# Mutating a helical minibinder against a YjgF family protein

The binder covered a mostly helical surface on a YjgF family translation initiation inhibitor from Bacillota. Tyrosine, valine and phenylalanine side chains formed a nonpolar patch there, bordered by several aspartates, a glutamate and a loop arginine.

Target sequence: MNIFLKIGDSVPRDDCISEIVQLGDFVYLSGQTGRGTTFHEQCVTACYRVIDVLKDLDLRIDHIVKFTVYLTDISLKDQFISVFKNFVEAPYPAMTIVEVSALENDAMIEIEGIGVNTLRHEKSMQSSNCSDCDDQPTH

Starting binder, 89 residues: SLEREEAELKYKKKQLHRDADYLVLMLKRIAAKAKEVEENKGKGERWEELKEQLQSMIDFYEALHKIFLEEKAEYKERNREFQERKRRQ

Backbone model:
């Protein structure tokens, strides 16, 4: 067993696939398929599923540096981009968008990602800037 | 196994709570955008841009809310059936 792996809280898909894996600082997100009857619904839910799975490791979507997006119809790329814009701000992630013959569960979109957990570095920067930012605990 | 299914249901419940919190956040953002639209009424291209942004946010919210309700209903049924099986064992 690799003792340096961290995984999310979900039960492994198909008894052998974690939704998210961290090894060292590197984060690997399994493909997230969309749900719903329309492409718009699938885009919204696929993007949101990425955010939700990342919360298992206290990560934000801006910790993902590279996305790969699989579509069953590449002509829908701009519709995907219009939804994706709701989740990201500059500096933007790298991205590849490709067409495939089919996706699991008859999905129209699947999103995977590779990220870096920078939380320890972020905390160090906060400490160096403000020693008085630690107010009394809210809980 | 019962243990596996219990773990799946526990995680799904946690996921639904996060979904609900996010939906509430989206409604607050929509309300703020609506105020911004009203404050810029009559300002040409800026006003049209803001209306388009507002509509995009509403469309996003409606899609996510629809799927949330479906997943919540599925969870309730699955959890009820699980509790019945667990009680019989």
């Amino acid at each position: 067993m690799n003792i340096f792996l961290k995984i999310g809280d979900s039960v492994p898909r198909d008894d052998c696939i974690s939704e998210i894996v961290q090894l060292g600082d590197f984060v690997y997100l399994s493909g997230q398929t969309g749900r719903g009857t329309t492409f718009h619904e699938q885009c919204v839910t696929a993007c949101y599923r990425v955010i939700d799975v990342l919360k298992d490791l206290d990560l934000r979507i801006d910790h993902i540096v590279k996305f790969t997006v699989y579509l069953t119809d590449i002509s829908l790329k701009d519709q995907f981009i219009s939804v994706f814009k709701n989740f990201v701000e500059a500096p933007y992630p790298a991205m590849t968008i490709v067409e495939v013959s089919a996706l699991e569960n008859d999905a129209m979109i699947e999103i995977e990602g590779i990220g870096v957990n920078t939380l320890r570095h972020e905390k160090s920067m906060q400490s160096s800037n403000c020693s008085d930012c630690d107010d009394q605990p809210t809980h | 196994s019962l243990e596996r299914e219990e773990a799946e249901l526990k995680y799904k419940k946690k996921q639904l709570h996060r979904d609900a919190d996010y939906l509430v956040l989206m409604l607050k953002r929509i309300a703020a955008k609506a105020k911004e639209v009203e404050e810029n009424k009559g300002k040409g291209e800026r006003w049209e841009e803001l209306k388009e942004q507002l509509q995009s946010m509403i469309d996003f919210y409606e899609a996510l809310h629809k799927i949330f309700l479906e997943e919540k209903a599925e969870y309730k049924e699955r959890n009820r059936e699980f509790q019945e099986r667990k009680r019989r064992q």

All structures were predicted, and every outcome came from comparing computed interfaces, with nothing measured.

In the starting model, binder helix 1 ran from the target loop around Val11 past Asp56 and Asp52 to Tyr48. Helix 2 lay across target Phe87, Val44, Glu41 and Arg35. Each variant was compared with the reference, meaning the best design up to that point, initially the starting binder.

## 1. Tyr22→Trp

With Tyr22→Trp in place, the binder was predicted to bind far less readily. The helix 1 tyrosine had rested against target Tyr48, and tryptophan kept that contact while also reaching Phe87. The contacts alone did not explain the loss, though the larger ring may have fitted awkwardly.

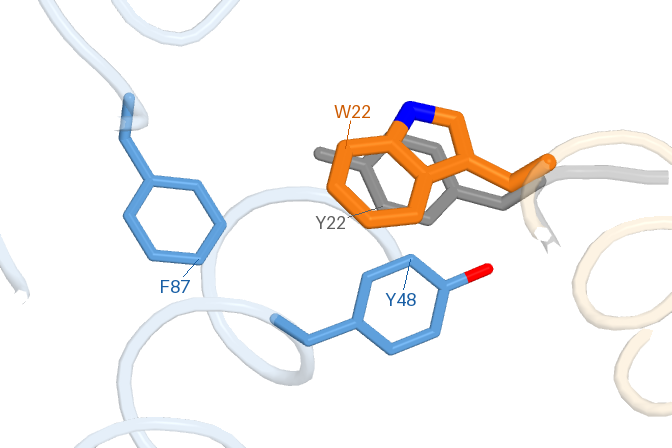
Tyr22→Trp, with the old side chain in gray, the new one in orange, and target Tyr48 and Phe87 in blue. Here and below, any dashes link polar atoms that lie close in one sampled model; only those that persist from model to model count as bonds in the text.

## 2. Ala63→Gly

With Ala63→Gly, computed binding came out far weaker than for the reference. Ala63, on helix 2, had nestled against target Glu41 and Val44, and the variant could not be placed reliably. Glycine removed the contacting methyl group and probably also loosened the helix.

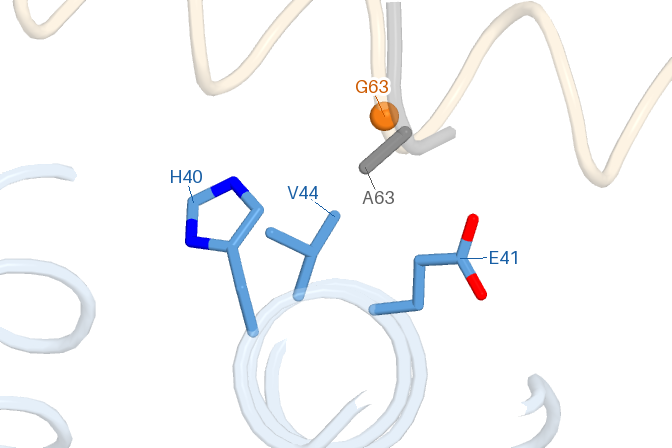
Ala63→Gly beside target His40, Glu41 and Val44.

## 3. Arg18→Gln

Variant Arg18→Gln was modelled as a severely compromised binder. The helix 1 arginine had formed salt bridges with target Asp52 and Asp56, hydrogen-bonded to the Asp52 backbone and leaned on Lys55. With glutamine, the binding geometry became uncertain. A shorter, neutral side chain presumably could not hold the two acids.

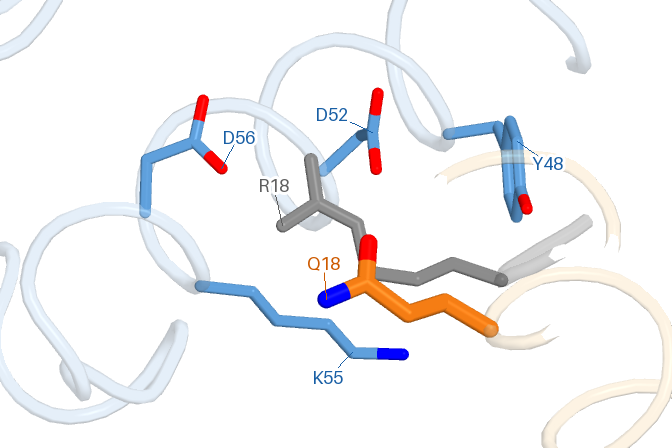
Arg18→Gln with target Tyr48, Asp52, Lys55 and Asp56.

## 4. Glu70→Asp

After Glu70→Asp, the binder was expected to bind less readily. Glu70, on helix 2, had only grazed target Arg35, and aspartate made no consistent contact. The shorter side chain may have held its charge too far from the arginine, though so faint a contact offered limited evidence.

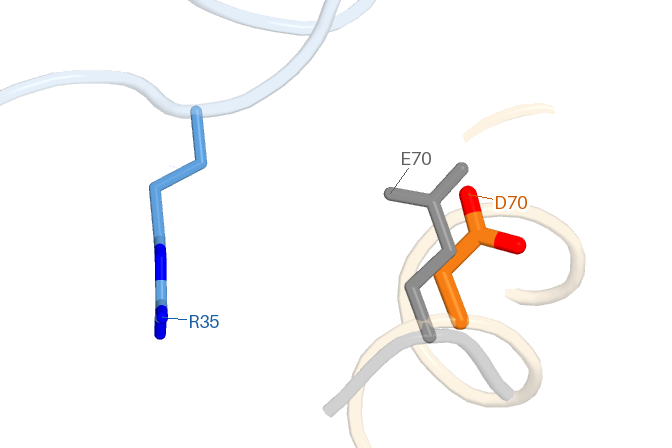
Glu70→Asp and target Arg35.

## 5. Ala63→Tyr

With Ala63→Tyr, predicted binding fell far below the reference. Where alanine had fitted against target Glu41 and Val44, tyrosine yielded no dependable complex, probably for lack of room. Together with the glycine result, this suggested a need for a small, helix-favoring side chain.

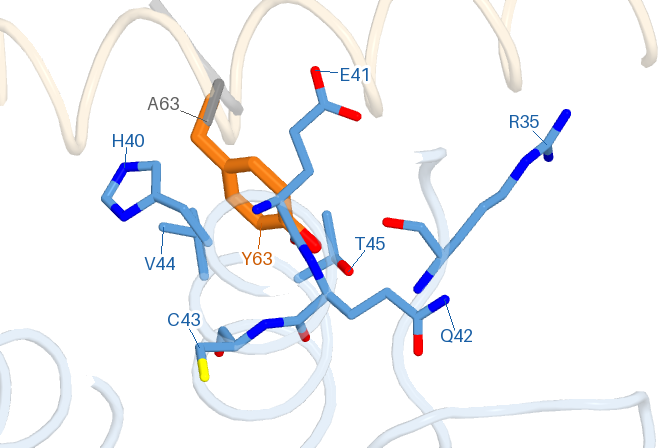
Ala63→Tyr laid onto the reference pose, near target residues including Glu41, Val44 and Thr45.

## 6. Lys66→Ile

Variant Lys66→Ile behaved in the model as a much poorer binder. Lys66, on helix 2, had lain along target Glu41 and paired with its charge. The variant found no well-defined position on the target. Isoleucine lacked both the reach and the positive charge that seemed to suit this acidic edge.

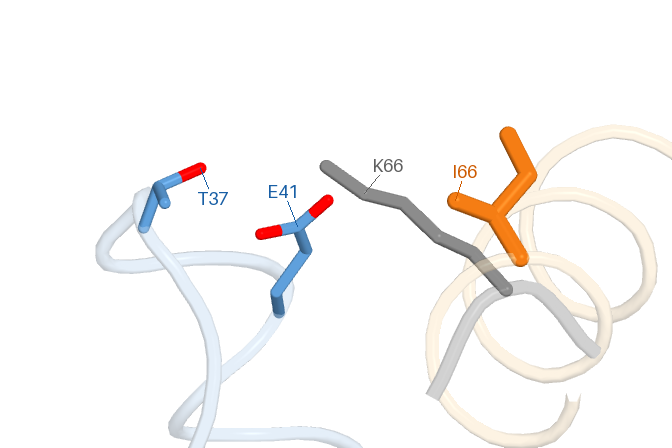
Lys66→Ile with target Thr37 and Glu41.

## 7. Arg18→Tyr

Carrying Arg18→Tyr, the binder was predicted to engage the target far less readily. Tyrosine could not reproduce the salt bridges to target Asp52 and Asp56, and the complex was again poorly defined. Two neutral replacements capable of hydrogen bonding had now fared badly, pointing to arginine's charge and geometry.

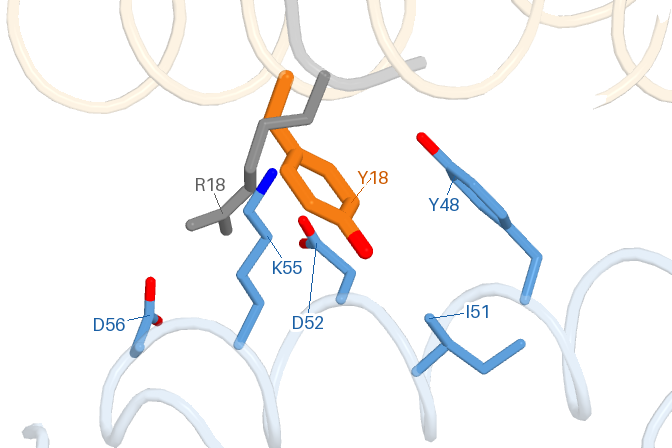
Arg18→Tyr among target Tyr48, Ile51, Asp52, Lys55 and Asp56.

## 8. Glu71→Tyr

With Glu71→Tyr, modelled binding came out much weaker than for the reference. Both side chains touched target Arg35 from helix 2, but only glutamate formed a salt bridge. Binder Glu70 picked up a bridge to Arg35 in the variant, apparently without making up for the one lost.

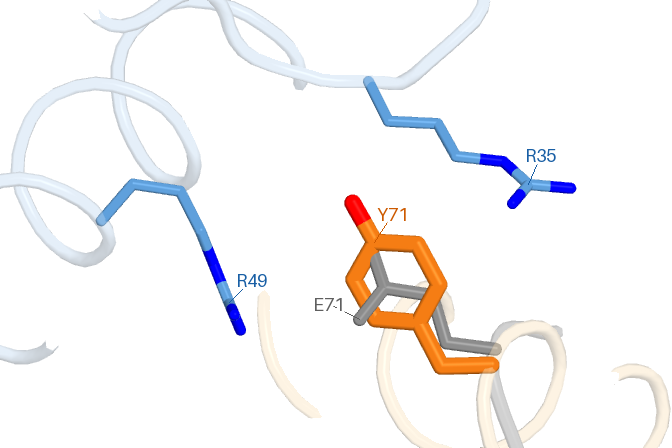
Glu71→Tyr with target Arg35 and Arg49.

## 9. Leu64→His

Variant Leu64→His was predicted to be a greatly weakened binder. The helix 2 leucine had sat against target Val44 and Tyr48, whereas histidine left the binder's placement unresolved. A polar ring was probably a poor match for this nonpolar patch. The starting design remained the reference.

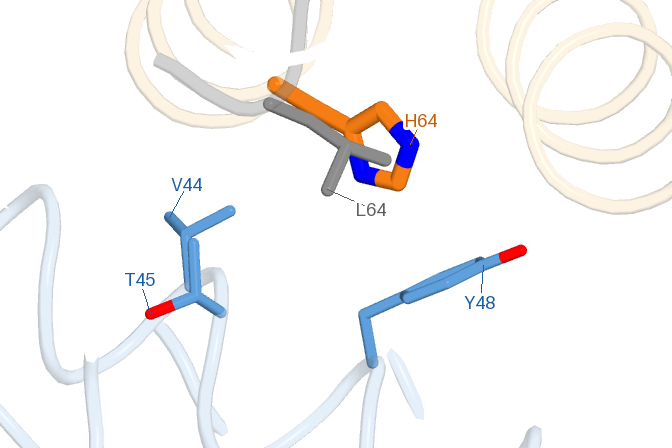
Leu64→His beside target Val44, Thr45 and Tyr48.

## 10. Phe60→Ala

After Phe60→Ala, the binder was predicted to bind more readily. Phe60, on helix 2, had touched target Val44 and Phe87, and alanine retained only Val44. Binder Tyr22 gained contacts with target Ile51 and Phe87, while binder Leu64 lost its contact with target Val44. Removing the bulky ring may have let Tyr22 settle more fully onto the patch. The mutation was carried forward into the new reference.

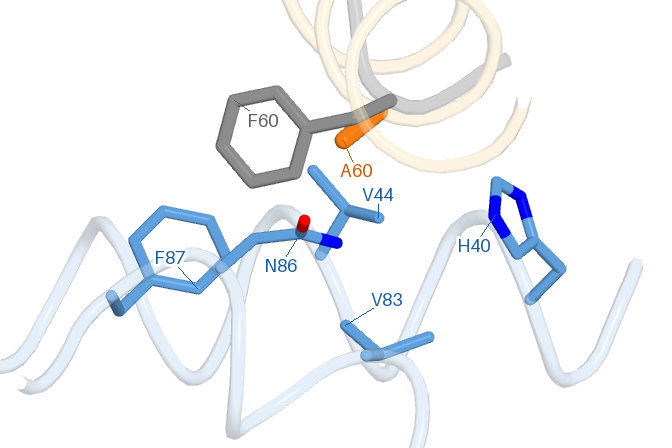
Phe60→Ala with target His40, Val44, Val83, Asn86 and Phe87.

## 11. Asp19→Leu

With Asp19→Leu, computed binding came out stronger than for the Phe60→Ala reference. The helix 1 aspartate had hydrogen-bonded to target Tyr48 but sat close to the like charge of target Asp52. Leucine kept the packing and backbone hydrogen bond with Tyr48, giving up the side-chain bond. Relief of repulsion plausibly outweighed that loss.

Elsewhere, binder Leu64 gained contacts with target Val44 and Thr45, and binder Lys66 stopped packing against target Glu41 while keeping its salt bridge. The double mutant became the reference.

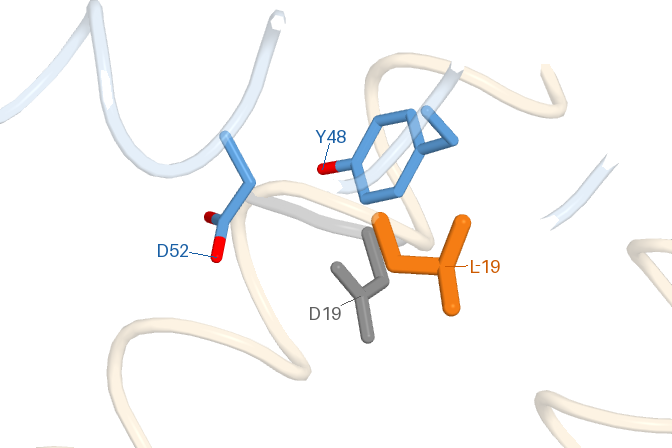
Asp19→Leu beside target Tyr48 and Asp52.

## 12. Leu19→Lys

Variant Leu19→Lys was modelled as roughly equivalent to the reference. Lysine preserved both the packing and the backbone hydrogen bond with target Tyr48, although binder Glu71 lost its salt bridge to target Arg35. The tie suggested that removing the acid at position 19 had mattered more than adding leucine in particular. Leu19 was retained.

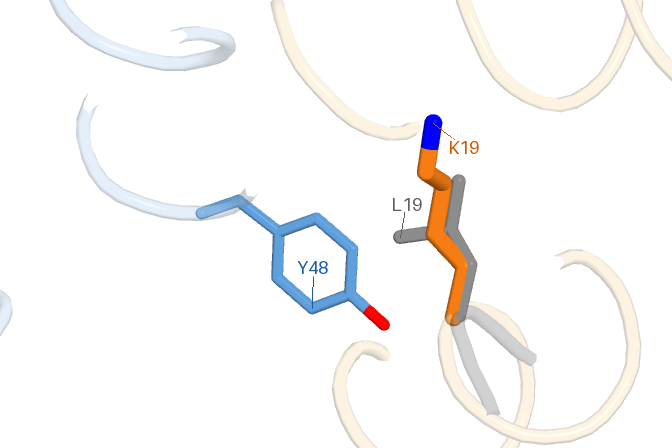
Leu19→Lys and target Tyr48.

## 13. Glu70→Ile

Carrying Glu70→Ile, the binder was expected to bind about as before. In the current reference, Glu70 formed a salt bridge with target Arg35, which isoleucine merely brushed. Binder Glu71 and Glu74 may have supplied enough negative charge without it. The mutation was not kept.

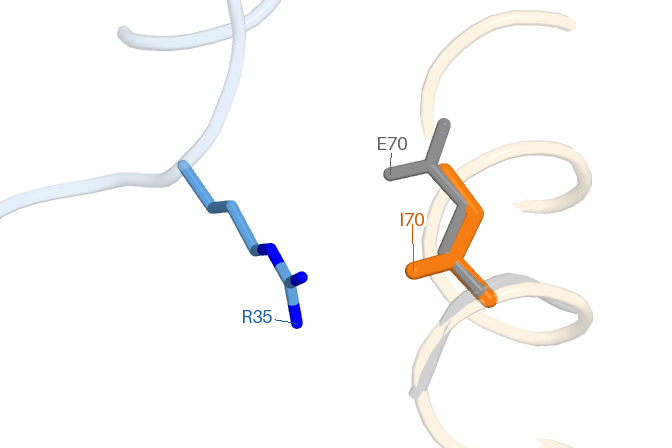
Glu70→Ile beside target Arg35.

## 14. Glu8→Arg

With Glu8→Arg, predicted binding came out about equal to the reference. Arginine maintained this helix 1 position's contact with target Val11 and added a salt bridge to target Asp14. Meanwhile, binder Arg4 lost its hydrogen bond to the backbone of target Pro12. Gain and loss may have cancelled, and Glu8 stayed.

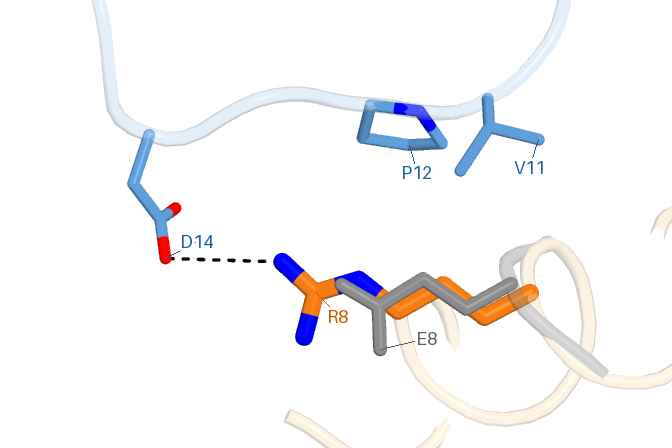
Glu8→Arg with target Val11, Pro12 and Asp14.

## 15. Glu70→Val

Variant Glu70→Val behaved in the model much like the reference and was not adopted. It traded the salt bridge with target Arg35 for a glancing contact, as isoleucine had. The bridge appeared dispensable here. Aspartate had been tried in a different background, and the contacts left unclear why it alone did harm.

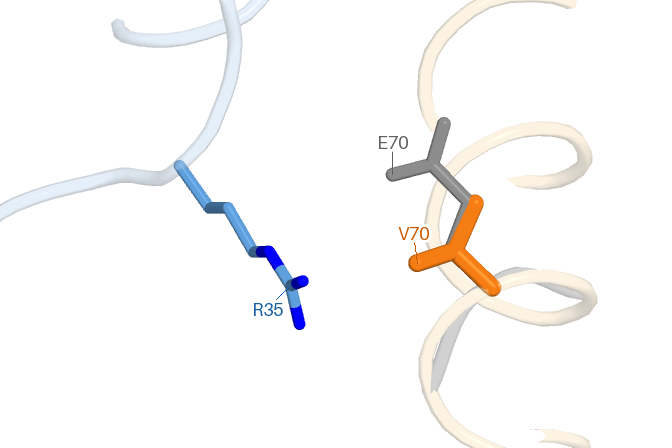
Glu70→Val near target Arg35.

## 16. Leu25→Tyr

After Leu25→Tyr, the binder was predicted to bind much as before. Neither side chain at this helix 1 position made lasting contact with the target, which probably explained the tolerance. Binder Arg29 gained a hydrogen bond to the backbone of target Asn86 without evident benefit. The reference was unchanged.

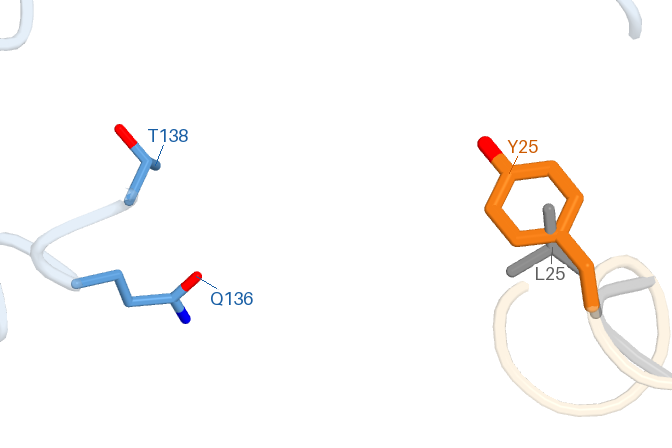
Leu25→Tyr with target Gln136 and Thr138.

## 17. Leu64→Lys

With Leu64→Lys, computed binding came out far weaker than for the reference. Leucine had contacted target Val44, Thr45 and Tyr48, and no trustworthy arrangement emerged with lysine. Burying a charge there was probably costly, consistent with the result for polar histidine.

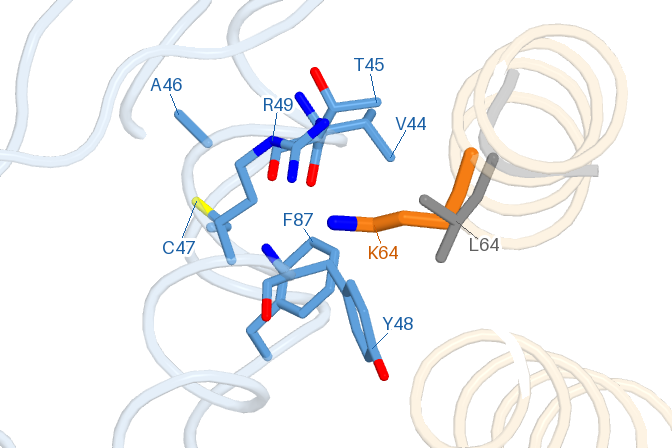
Leu64→Lys laid onto the reference pose, near target residues including Val44, Thr45 and Tyr48.

## Final design

The best design combined Phe60→Ala and Asp19→Leu. Its predicted binding was far better than that of the starting binder, and its interface was modelled with confidence.

Final sequence: SLEREEAELKYKKKQLHRLADYLVLMLKRIAAKAKEVEENKGKGERWEELKEQLQSMIDAYEALHKIFLEEKAEYKERNREFQERKRRQ

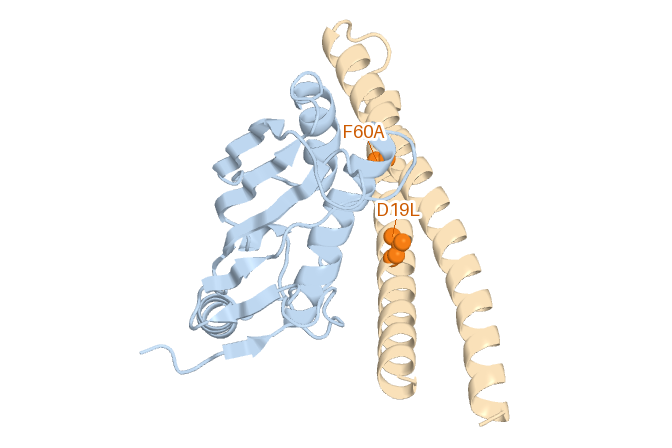
The final complex, with the target in pale blue, the binder in pale orange, and the Asp19→Leu and Phe60→Ala side chains as orange spheres.

## What this target wanted from a binder

Over the target's nonpolar patch of Val44, Tyr48, Ile51 and Phe87, the predictions favored closely sized side chains: leucine at binder position 64, alanine at 60 and 63, and tyrosine at 22. They disfavored polar or charged residues at 64, glycine or a large ring at 63, and extra bulk at 22 or 60.

Around that patch, they favored complementary charges: binder Arg18 against target Asp52 and Asp56, binder Lys66 against target Glu41, and binder Glu71 against target Arg35. Every neutral replacement tried at these positions sharply reduced predicted binding. At binder position 19, they favored a side chain able to lie against target Tyr48 without bringing negative charge near Asp52, with leucine and lysine serving about equally. Binder positions 8, 25 and 70 were more forgiving, although aspartate at 70 was disfavored in the starting design.